# Changing a nanobody against a DUF3168 protein

The target is a DUF3168 domain-containing protein from Bacteroidales.

Target sequence: MITEIDAGHVIYDDLELMGLERRLKGHLTKGGLEGERPLVGEKIPDEGMIVIIPKRMSADKTYFNDCTIEVNILLKDIEGEANPQLNELLKKAIQTLSDNEVGKAEDVWYRYSIRSHGIEQESRLSCHYANITIDFETLNVR

Starting nanobody, numbered sequentially along the chain: DVQLQESGGGLVQAGGSLRLSCAASGSISSLRTIGWWRQAPGKEREFVARIRSGGSIKLADSVKGRFTISIDSAENTLALQMNRLKPEDTAVYYCFARSDDKYWGQGTQVTVSS

Modelled complex:
């Protein structure tokens, strides 16, 4: 069975294939509302970070369950502007996720697709971040 | 705690083959992923191949068609079959496992001569 936490792990593990471990601190937040809180008062590591926020998995389906997964890649601004590397990371992340959209985990088939993406500003942290919103779907196996 | 031990590295001529093995102290089926990374001198560690628990195999583009990853459940070992080896495949190969934590083996040297 794949929960939204397992789905988050799938996305995290696929993104690790980018080889960014030295550059970005991986961070998987718990599902639900915890991952939606702003990072107010926290500092972004100099190397940047990835935040993966799994939303609630559906539980009332006959054949498939689904959830939304948010991916945020955060880099500190350079002189008040978005770090130019952020667009490169966004492109690499999109390509990496697109190359892995169908798979199997926990003996269950899954698929996911990118719903949307963009660059956003978080002024309170003096950073911009690349957001990728993912639709994740898995077989309902009990 | 999972302990990983690689074996099977060595010196081989270009075009040759090697088979690496990784023995795990705990059941491989309890891991989220298991696989191989490699590191050439002066370079960063790079992904080679992985198997997801009950699931998908992924190979790096640079080794697709040449390398095969598999699990021997009876022996509780991970294998990497490396065919048509090239000098650029020269590296220390690390067994890697992922659960809640990351586990690395000590590495095994693969040297491909011209």

All structures and effects here come from comparing computer-predicted interfaces, and none is measured.

## 1. S56D+R98E

What happens when the binder gains two acidic side chains, in CDR2 and CDR3?

Result: S56D+R98E is predicted to destabilize the complex greatly. In the starting design, which remains the parent, binder S56 hydrogen-bonds to the backbone of target K104, while binder R98 grazes target Y12, D13 and E16. The candidate has no reliable placement. A glutamate near D13 and E16 may be repelled, but the two changes cannot be judged separately.

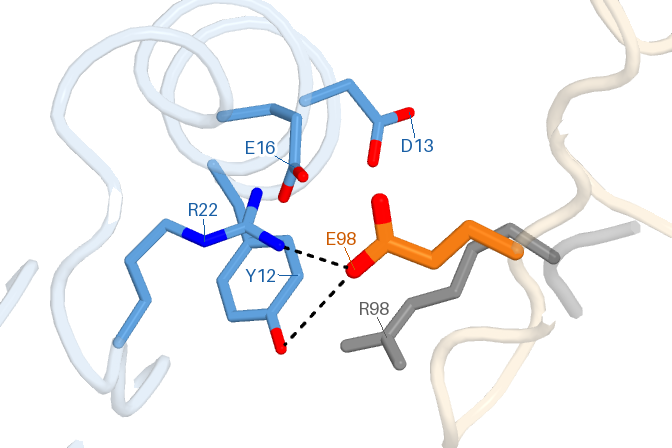
R98E beside target Y12, D13, E16 and R22, with the old side chain in gray, the new one in orange and target residues in blue. In every panel, a dashed line is a polar contact in that particular model; the text counts only contacts that most of the models share.

## 2. R52T

Can a small polar threonine replace the arginine at binder position 52, in CDR2?

Result: R52T is predicted to destabilize the complex severely and is dropped. The parent's R52 lies against target V10 and A105, forms salt bridges with D13 and D14, and hydrogen-bonds to Y110. No dependable binding arrangement emerges with threonine, probably because it has neither the reach nor the charge to engage those aspartates.

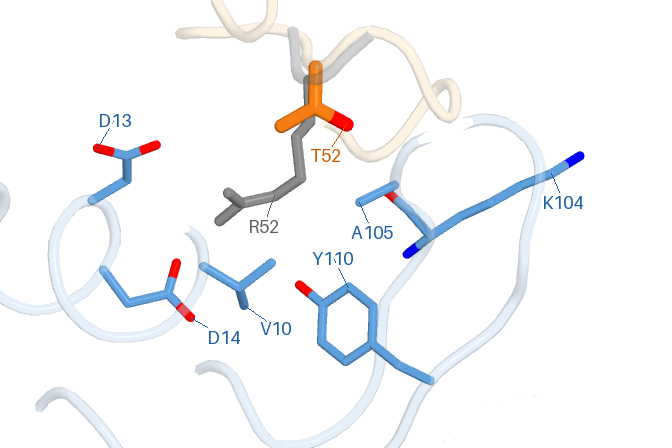
R52T laid onto the parent's pose, near target V10, D13, D14, A105 and Y110.

## 3. R98W

How does a bulky aromatic ring fare at binder position 98?

Result: A large destabilization is predicted for R98W, so the parent stays. Binder R98 only brushes target Y12, D13 and E16, and such light contacts do not explain an effect this size. The candidate's position is uncertain, though lost positive charge near an acidic surface or added bulk could contribute.

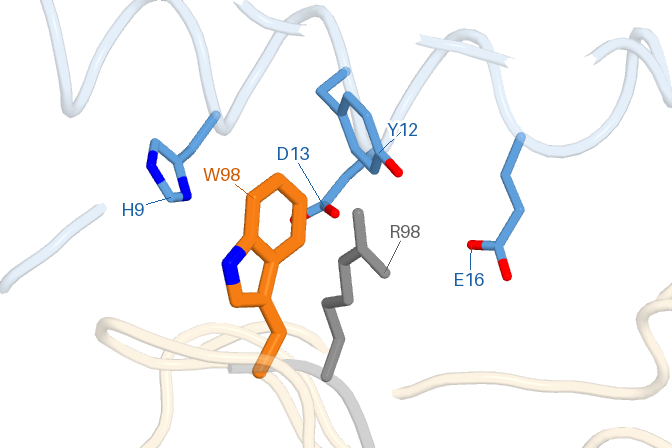
R98W with target H9, Y12, D13 and E16.

## 4. R52G+S53R

What if the binder's arginine moves one place along CDR2, leaving glycine behind?

Result: R52G+S53R is predicted to strongly destabilize the complex and is not kept. Glycine removes the side chain that paired with target D13 and D14. The parent's S53 bonds to target E106 through the backbone, so an arginine there may be poorly placed to take over. The candidate cannot be positioned well enough to check this.

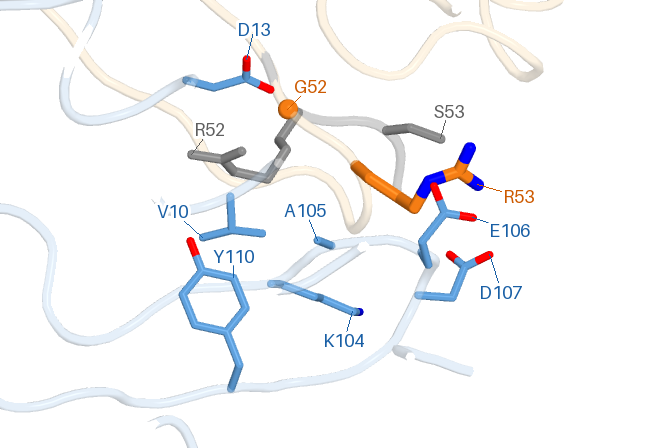
R52G+S53R overlaid on the parent's pose, with target V10, D13, A105, E106 and D107.

## 5. S56T

What does one extra methyl group do at binder position 56?

Result: S56T is predicted to stabilize the complex, and this candidate becomes the parent. Serine held the backbone of target K104 through both its own backbone and its hydroxyl. Threonine keeps the backbone-to-backbone bond, loses the other, and rests against target G103, K104 and W109. Its branched side chain suits an extended backbone and plausibly fills space beside these target strands. Elsewhere, binder R50 gains a hydrogen bond to the backbone of target D13.

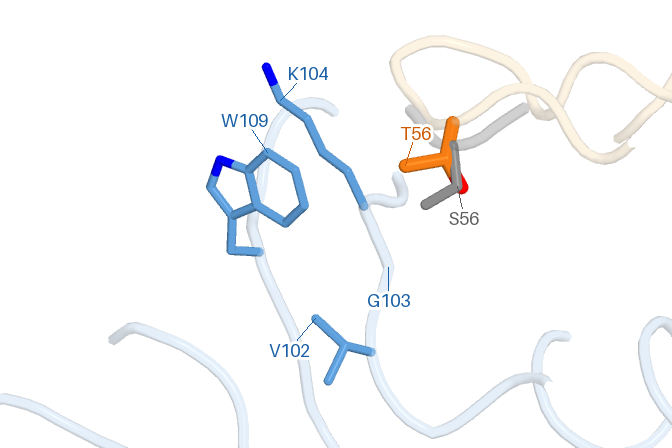
S56T beside target V102, G103, K104 and W109.

## 6. R50H+G54S

How does the binder's CDR2 respond to histidine at 50 and serine at 54?

Result: R50H+G54S is predicted to destabilize the complex sharply and is set aside. The parent's R50 forms a salt bridge with target D14 and bonds to the D13 backbone, while binder G54 pairs its backbone with target D107. The candidate finds no clear fit. Histidine, shorter and mostly neutral, may lose the bridge, and serine may restrict the loop.

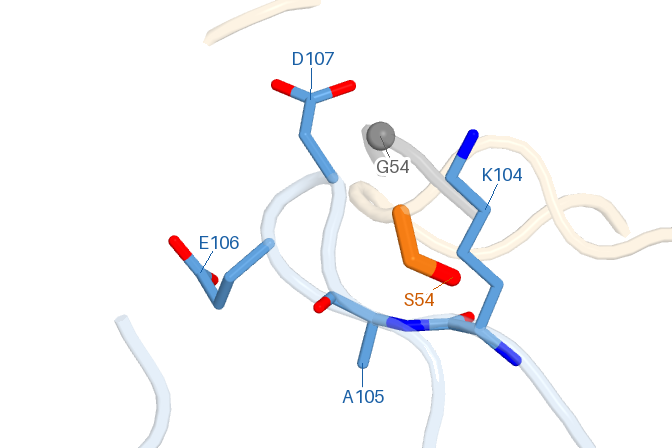
G54S placed on the parent's pose, near target K104, A105, E106 and D107.

## 7. R52Y+G54E

What follows from tyrosine at binder position 52 and glutamate at 54?

Result: The modelled complex is far less stable with R52Y+G54E, and the parent stands. Tyrosine cannot reproduce arginine's salt bridges to target D13 and D14. Glutamate replaces the glycine bonded to target D107, potentially bringing like charges together. Either could matter, and the new contacts are unresolved.

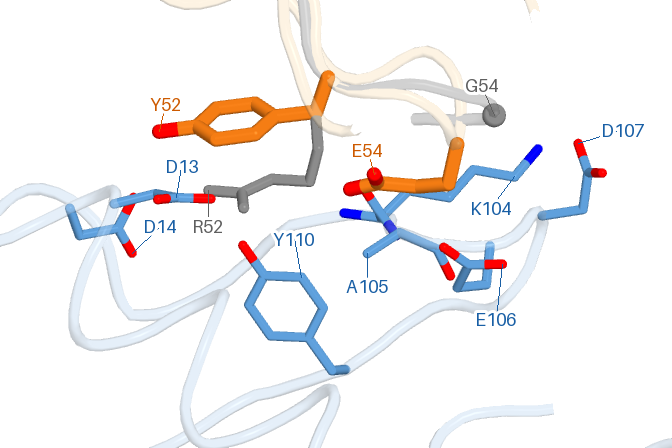
R52Y+G54E superimposed on the parent's pose, with target D13, D14, E106, D107 and Y110.

## 8. G55L+F96L

Does leucine suit binder positions 55, in CDR2, and 96, in CDR3?

Result: Together, G55L+F96L are predicted to destabilize the complex heavily, and neither is retained. Binder G55 only skims target K104 and A105, as binder F96 does target E16. These contacts explain little, and the candidate has no trustworthy placement. One possibility is that the loop needs a backbone shape that glycine adopts easily.

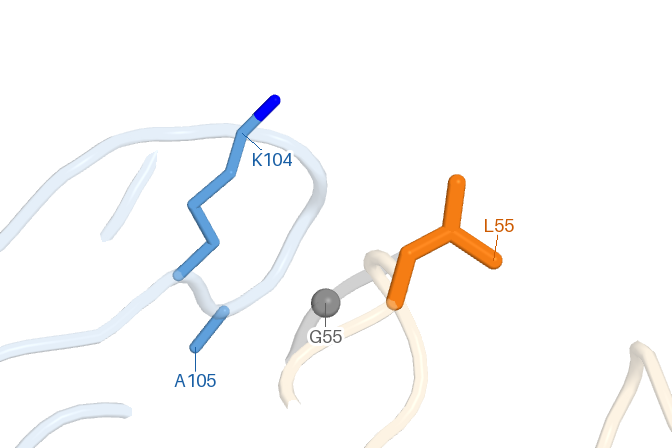
G55L next to target K104 and A105.

## 9. R32T

What is the effect of exchanging arginine for threonine in the binder's CDR1?

Result: R32T is predicted to destabilize the complex greatly, leaving the parent in place. Binder R32 leans on target H9 and forms a salt bridge with D13. With threonine, the binder's location becomes uncertain. A short, neutral side chain probably cannot provide the same hold on this target helix.

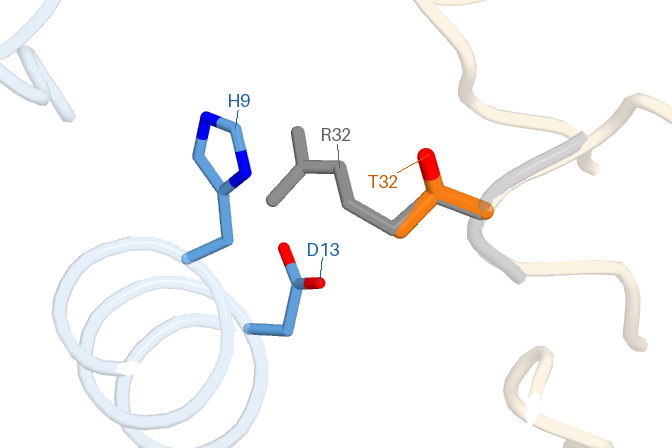
R32T laid onto the parent's pose, beside target H9 and D13.

## 10. S53M+K102A

What happens with methionine at binder position 53 and alanine at 102, in CDR3?

Result: S53M+K102A is predicted to stabilize the complex, and both changes join S56T in the new parent. Binder K102 formed salt bridges with target E16 and E21 at the start, but was only grazing them in the S56T parent. Alanine makes no consistent target contact. Binder S53 lightly touched target A105 and E106, and methionine just brushes E106.

Meanwhile, binder F96 settles against target E16. Trimming the lysine might let CDR3 sit closer, but the changed residues' own contacts do not explain the gain, and neither change can take sole credit.

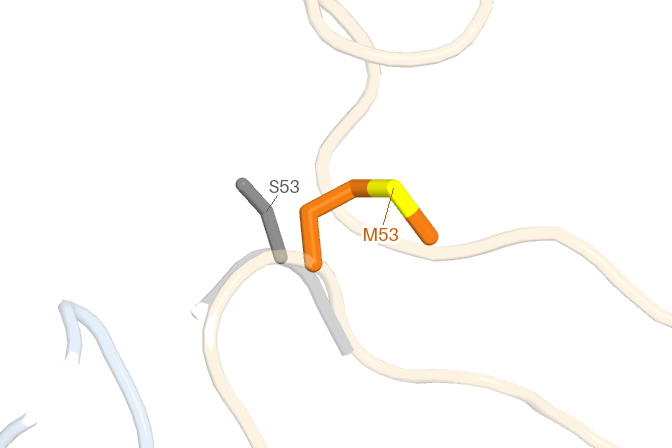
S53M, with no target residue near enough to be drawn.

## 11. T56S+R98Y

What if binder position 56 returns to serine while 98 becomes tyrosine?

Result: A steep loss of stability is predicted for T56S+R98Y, which is dropped. In this parent, binder R98 lies against target Y12 and forms a salt bridge with E16, a pairing that tyrosine cannot make. Serine likely gives up some of threonine's packing with target G103, K104 and W109. The candidate's arrangement is unclear, as is each change's share.

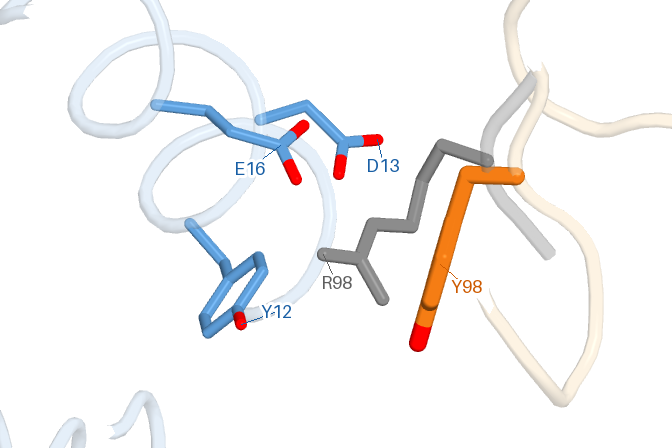
R98Y overlaid on the parent's pose, with target Y12, D13 and E16.

## 12. R50W+G54Y

How do aromatic side chains fare at binder positions 50 and 54?

Result: R50W+G54Y is predicted to severely destabilize the complex, so the parent is unchanged. Binder R50 now rests on target L17 as well as engaging D13 and D14. Tryptophan offers a nonpolar surface but no charge, and tyrosine may disturb the backbone bond from binder G54 to target D107. No reliable fit is found.

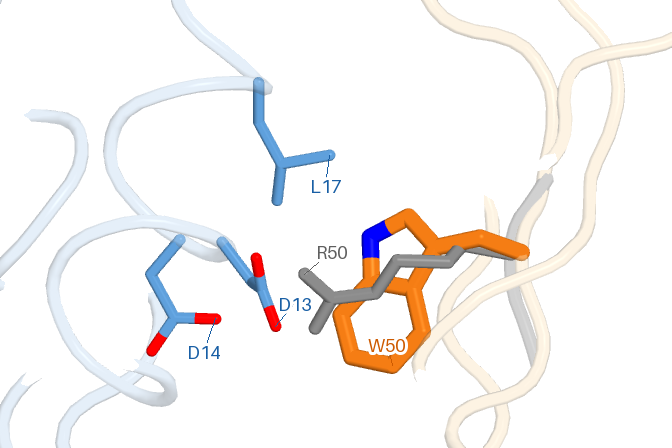
R50W placed on the parent's pose, near target D13, D14 and L17.

## 13. R52E

What does reversing the charge at binder position 52 do?

Result: R52E is predicted to destabilize the complex by a wide margin and is discarded. Arginine paired with target D13 and D14 while touching V10 and A105. Glutamate would probably be repelled by those aspartates, although the candidate's placement is too uncertain to show it.

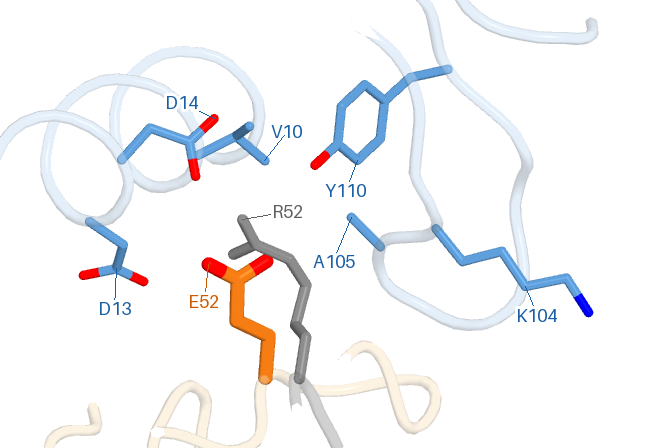
R52E among target V10, D13, D14, A105 and Y110.

## 14. G54R+G55R

Can two arginines take the place of the adjacent glycines in the binder's CDR2?

Result: The complex is predicted to be much less stable with G54R+G55R, and the glycines stay. Binder G54 bonds to the backbone of target D107, and binder G55 sits lightly by target K104 and A105. The candidate has no clear docking position. Despite the nearby acidic target residues, this turn may need small size and backbone freedom more than positive charge.

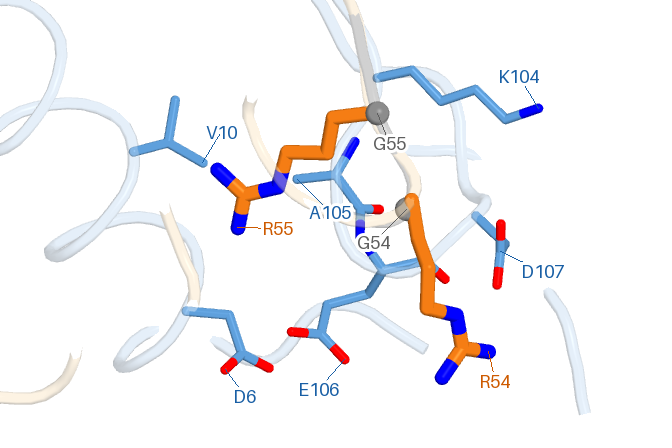
G54R+G55R superimposed on the parent's pose, with target D6, V10, K104, A105, E106 and D107.

## 15. R50K+R52V

What comes of lysine at binder position 50 together with valine at 52?

Result: R50K+R52V is predicted to destabilize the complex strongly and is not carried forward. Both parent arginines engage target D13 and D14. Lysine keeps a positive charge but has a smaller hydrogen-bonding head, while valine is short and uncharged. The new contacts are uncertain, and since losing R52 could suffice, this says little about lysine at 50.

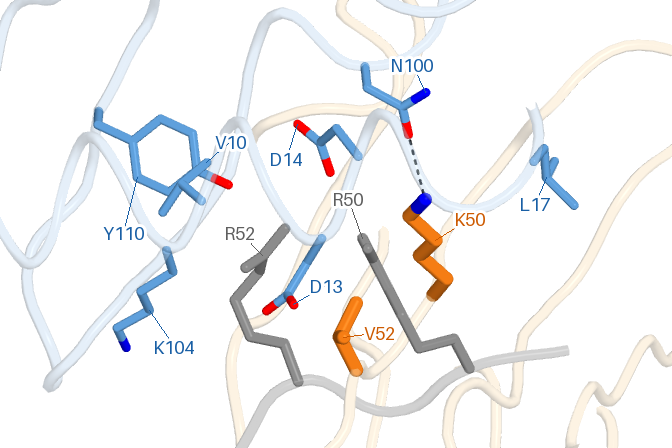
R50K+R52V with target V10, D13, D14, L17 and Y110.

## 16. R52K

How does lysine, which has the same charge, compare with arginine at binder position 52?

Result: R52K is predicted to destabilize the complex greatly, and the parent is retained. Lysine keeps the salt bridge with target D14 and adds a hydrogen bond to Y110, but loses the D13 bridge and the packing against V10 and A105. Charge alone therefore seems insufficient. Arginine's broad, flat guanidinium group is probably what lets one side chain span both aspartates.

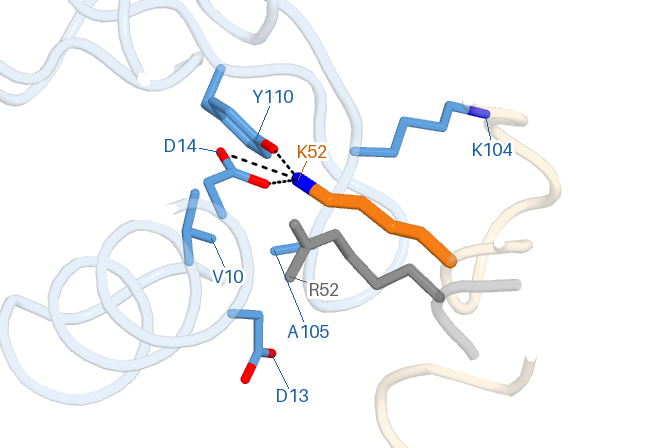
R52K beside target V10, D13, D14, A105 and Y110.

## 17. K58S+R98Y

What happens when serine at binder position 58, in CDR2, accompanies tyrosine at 98?

Result: A major destabilization is predicted for K58S+R98Y, so neither change is kept. Binder K58 has only glancing contact with target L17, D99 and N100, whereas binder R98 holds target Y12 and E16. Losing the E16 salt bridge is a plausible cause, but the candidate lacks a dependable fit and tyrosine is not tested alone.

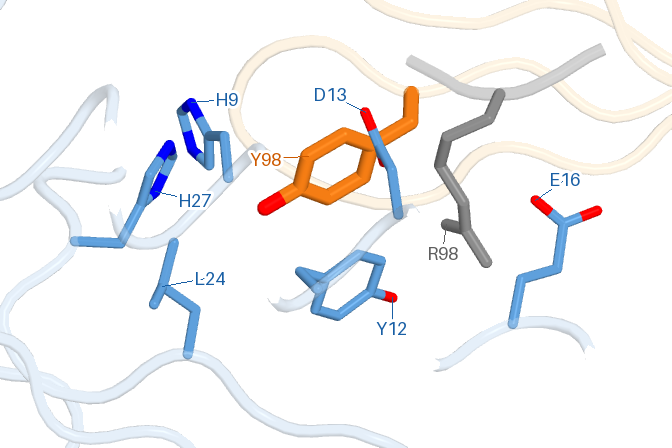
R98Y near target H9, Y12, D13, E16, L24 and H27.

## 18. R52M+R98K

Can methionine and lysine stand in for the binder's arginines at 52 and 98?

Result: R52M+R98K is predicted to destabilize the complex sharply, and the parent stays. Methionine might mimic the packing against target V10 and A105 but cannot form salt bridges with D13 and D14. Lysine could in principle still pair with target E16. The candidate's contacts are unresolved, and the change at 52 may mask the effect at 98.

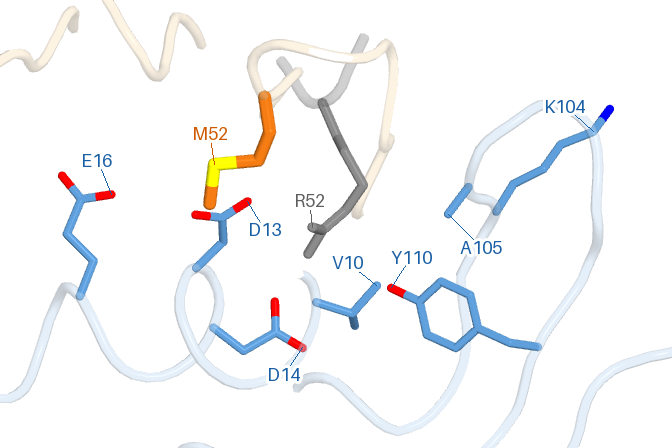
R52M with target V10, D13, D14, E16, A105 and Y110.

## What this target wants from a binder

The best design carries S53M+S56T+K102A: DVQLQESGGGLVQAGGSLRLSCAASGSISSLRTIGWWRQAPGKEREFVARIRMGGTIKLADSVKGRFTISIDSAENTLALQMNRLKPEDTAVYYCFARSDDAYWGQGTQVTVSS

Its complex is predicted to be far more stable than the starting one, with moderate confidence in the modelled interface.

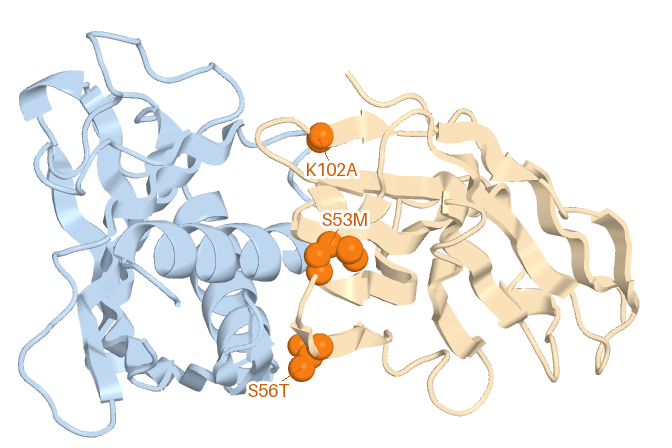
The whole final complex, with the target in pale blue, the binder in pale orange and side chains that differ from the start as orange spheres.

The predictions favor arginines facing the target's acidic helix. Binder R52 bridges target D13 and D14, and even lysine is a poor substitute. Binder R32 pairs with target D13, and binder R98 with target E16, and single changes support keeping both. Binder R50 pairs with target D14 and also appears important, though it is only ever changed alongside another residue.

Along the target's strands, the predictions favor backbone pairing and compact packing. Threonine at binder position 56 bonds to target K104 while resting on G103 and W109. Glycine is the safest choice at binder positions 54 and 55, on the evidence of combined changes. Methionine at 53 and alanine at 102 are favored as a pair, despite little direct contact.

Aromatic residues add to the modelled interface: binder W37 and F47, both in the framework and never changed, lie against target L17, and binder F96 meets target E16. The predictions argue against replacing the interface arginines, putting acidic side chains opposite target D13, D14 and E16, or crowding the binder's CDR2 glycine turn.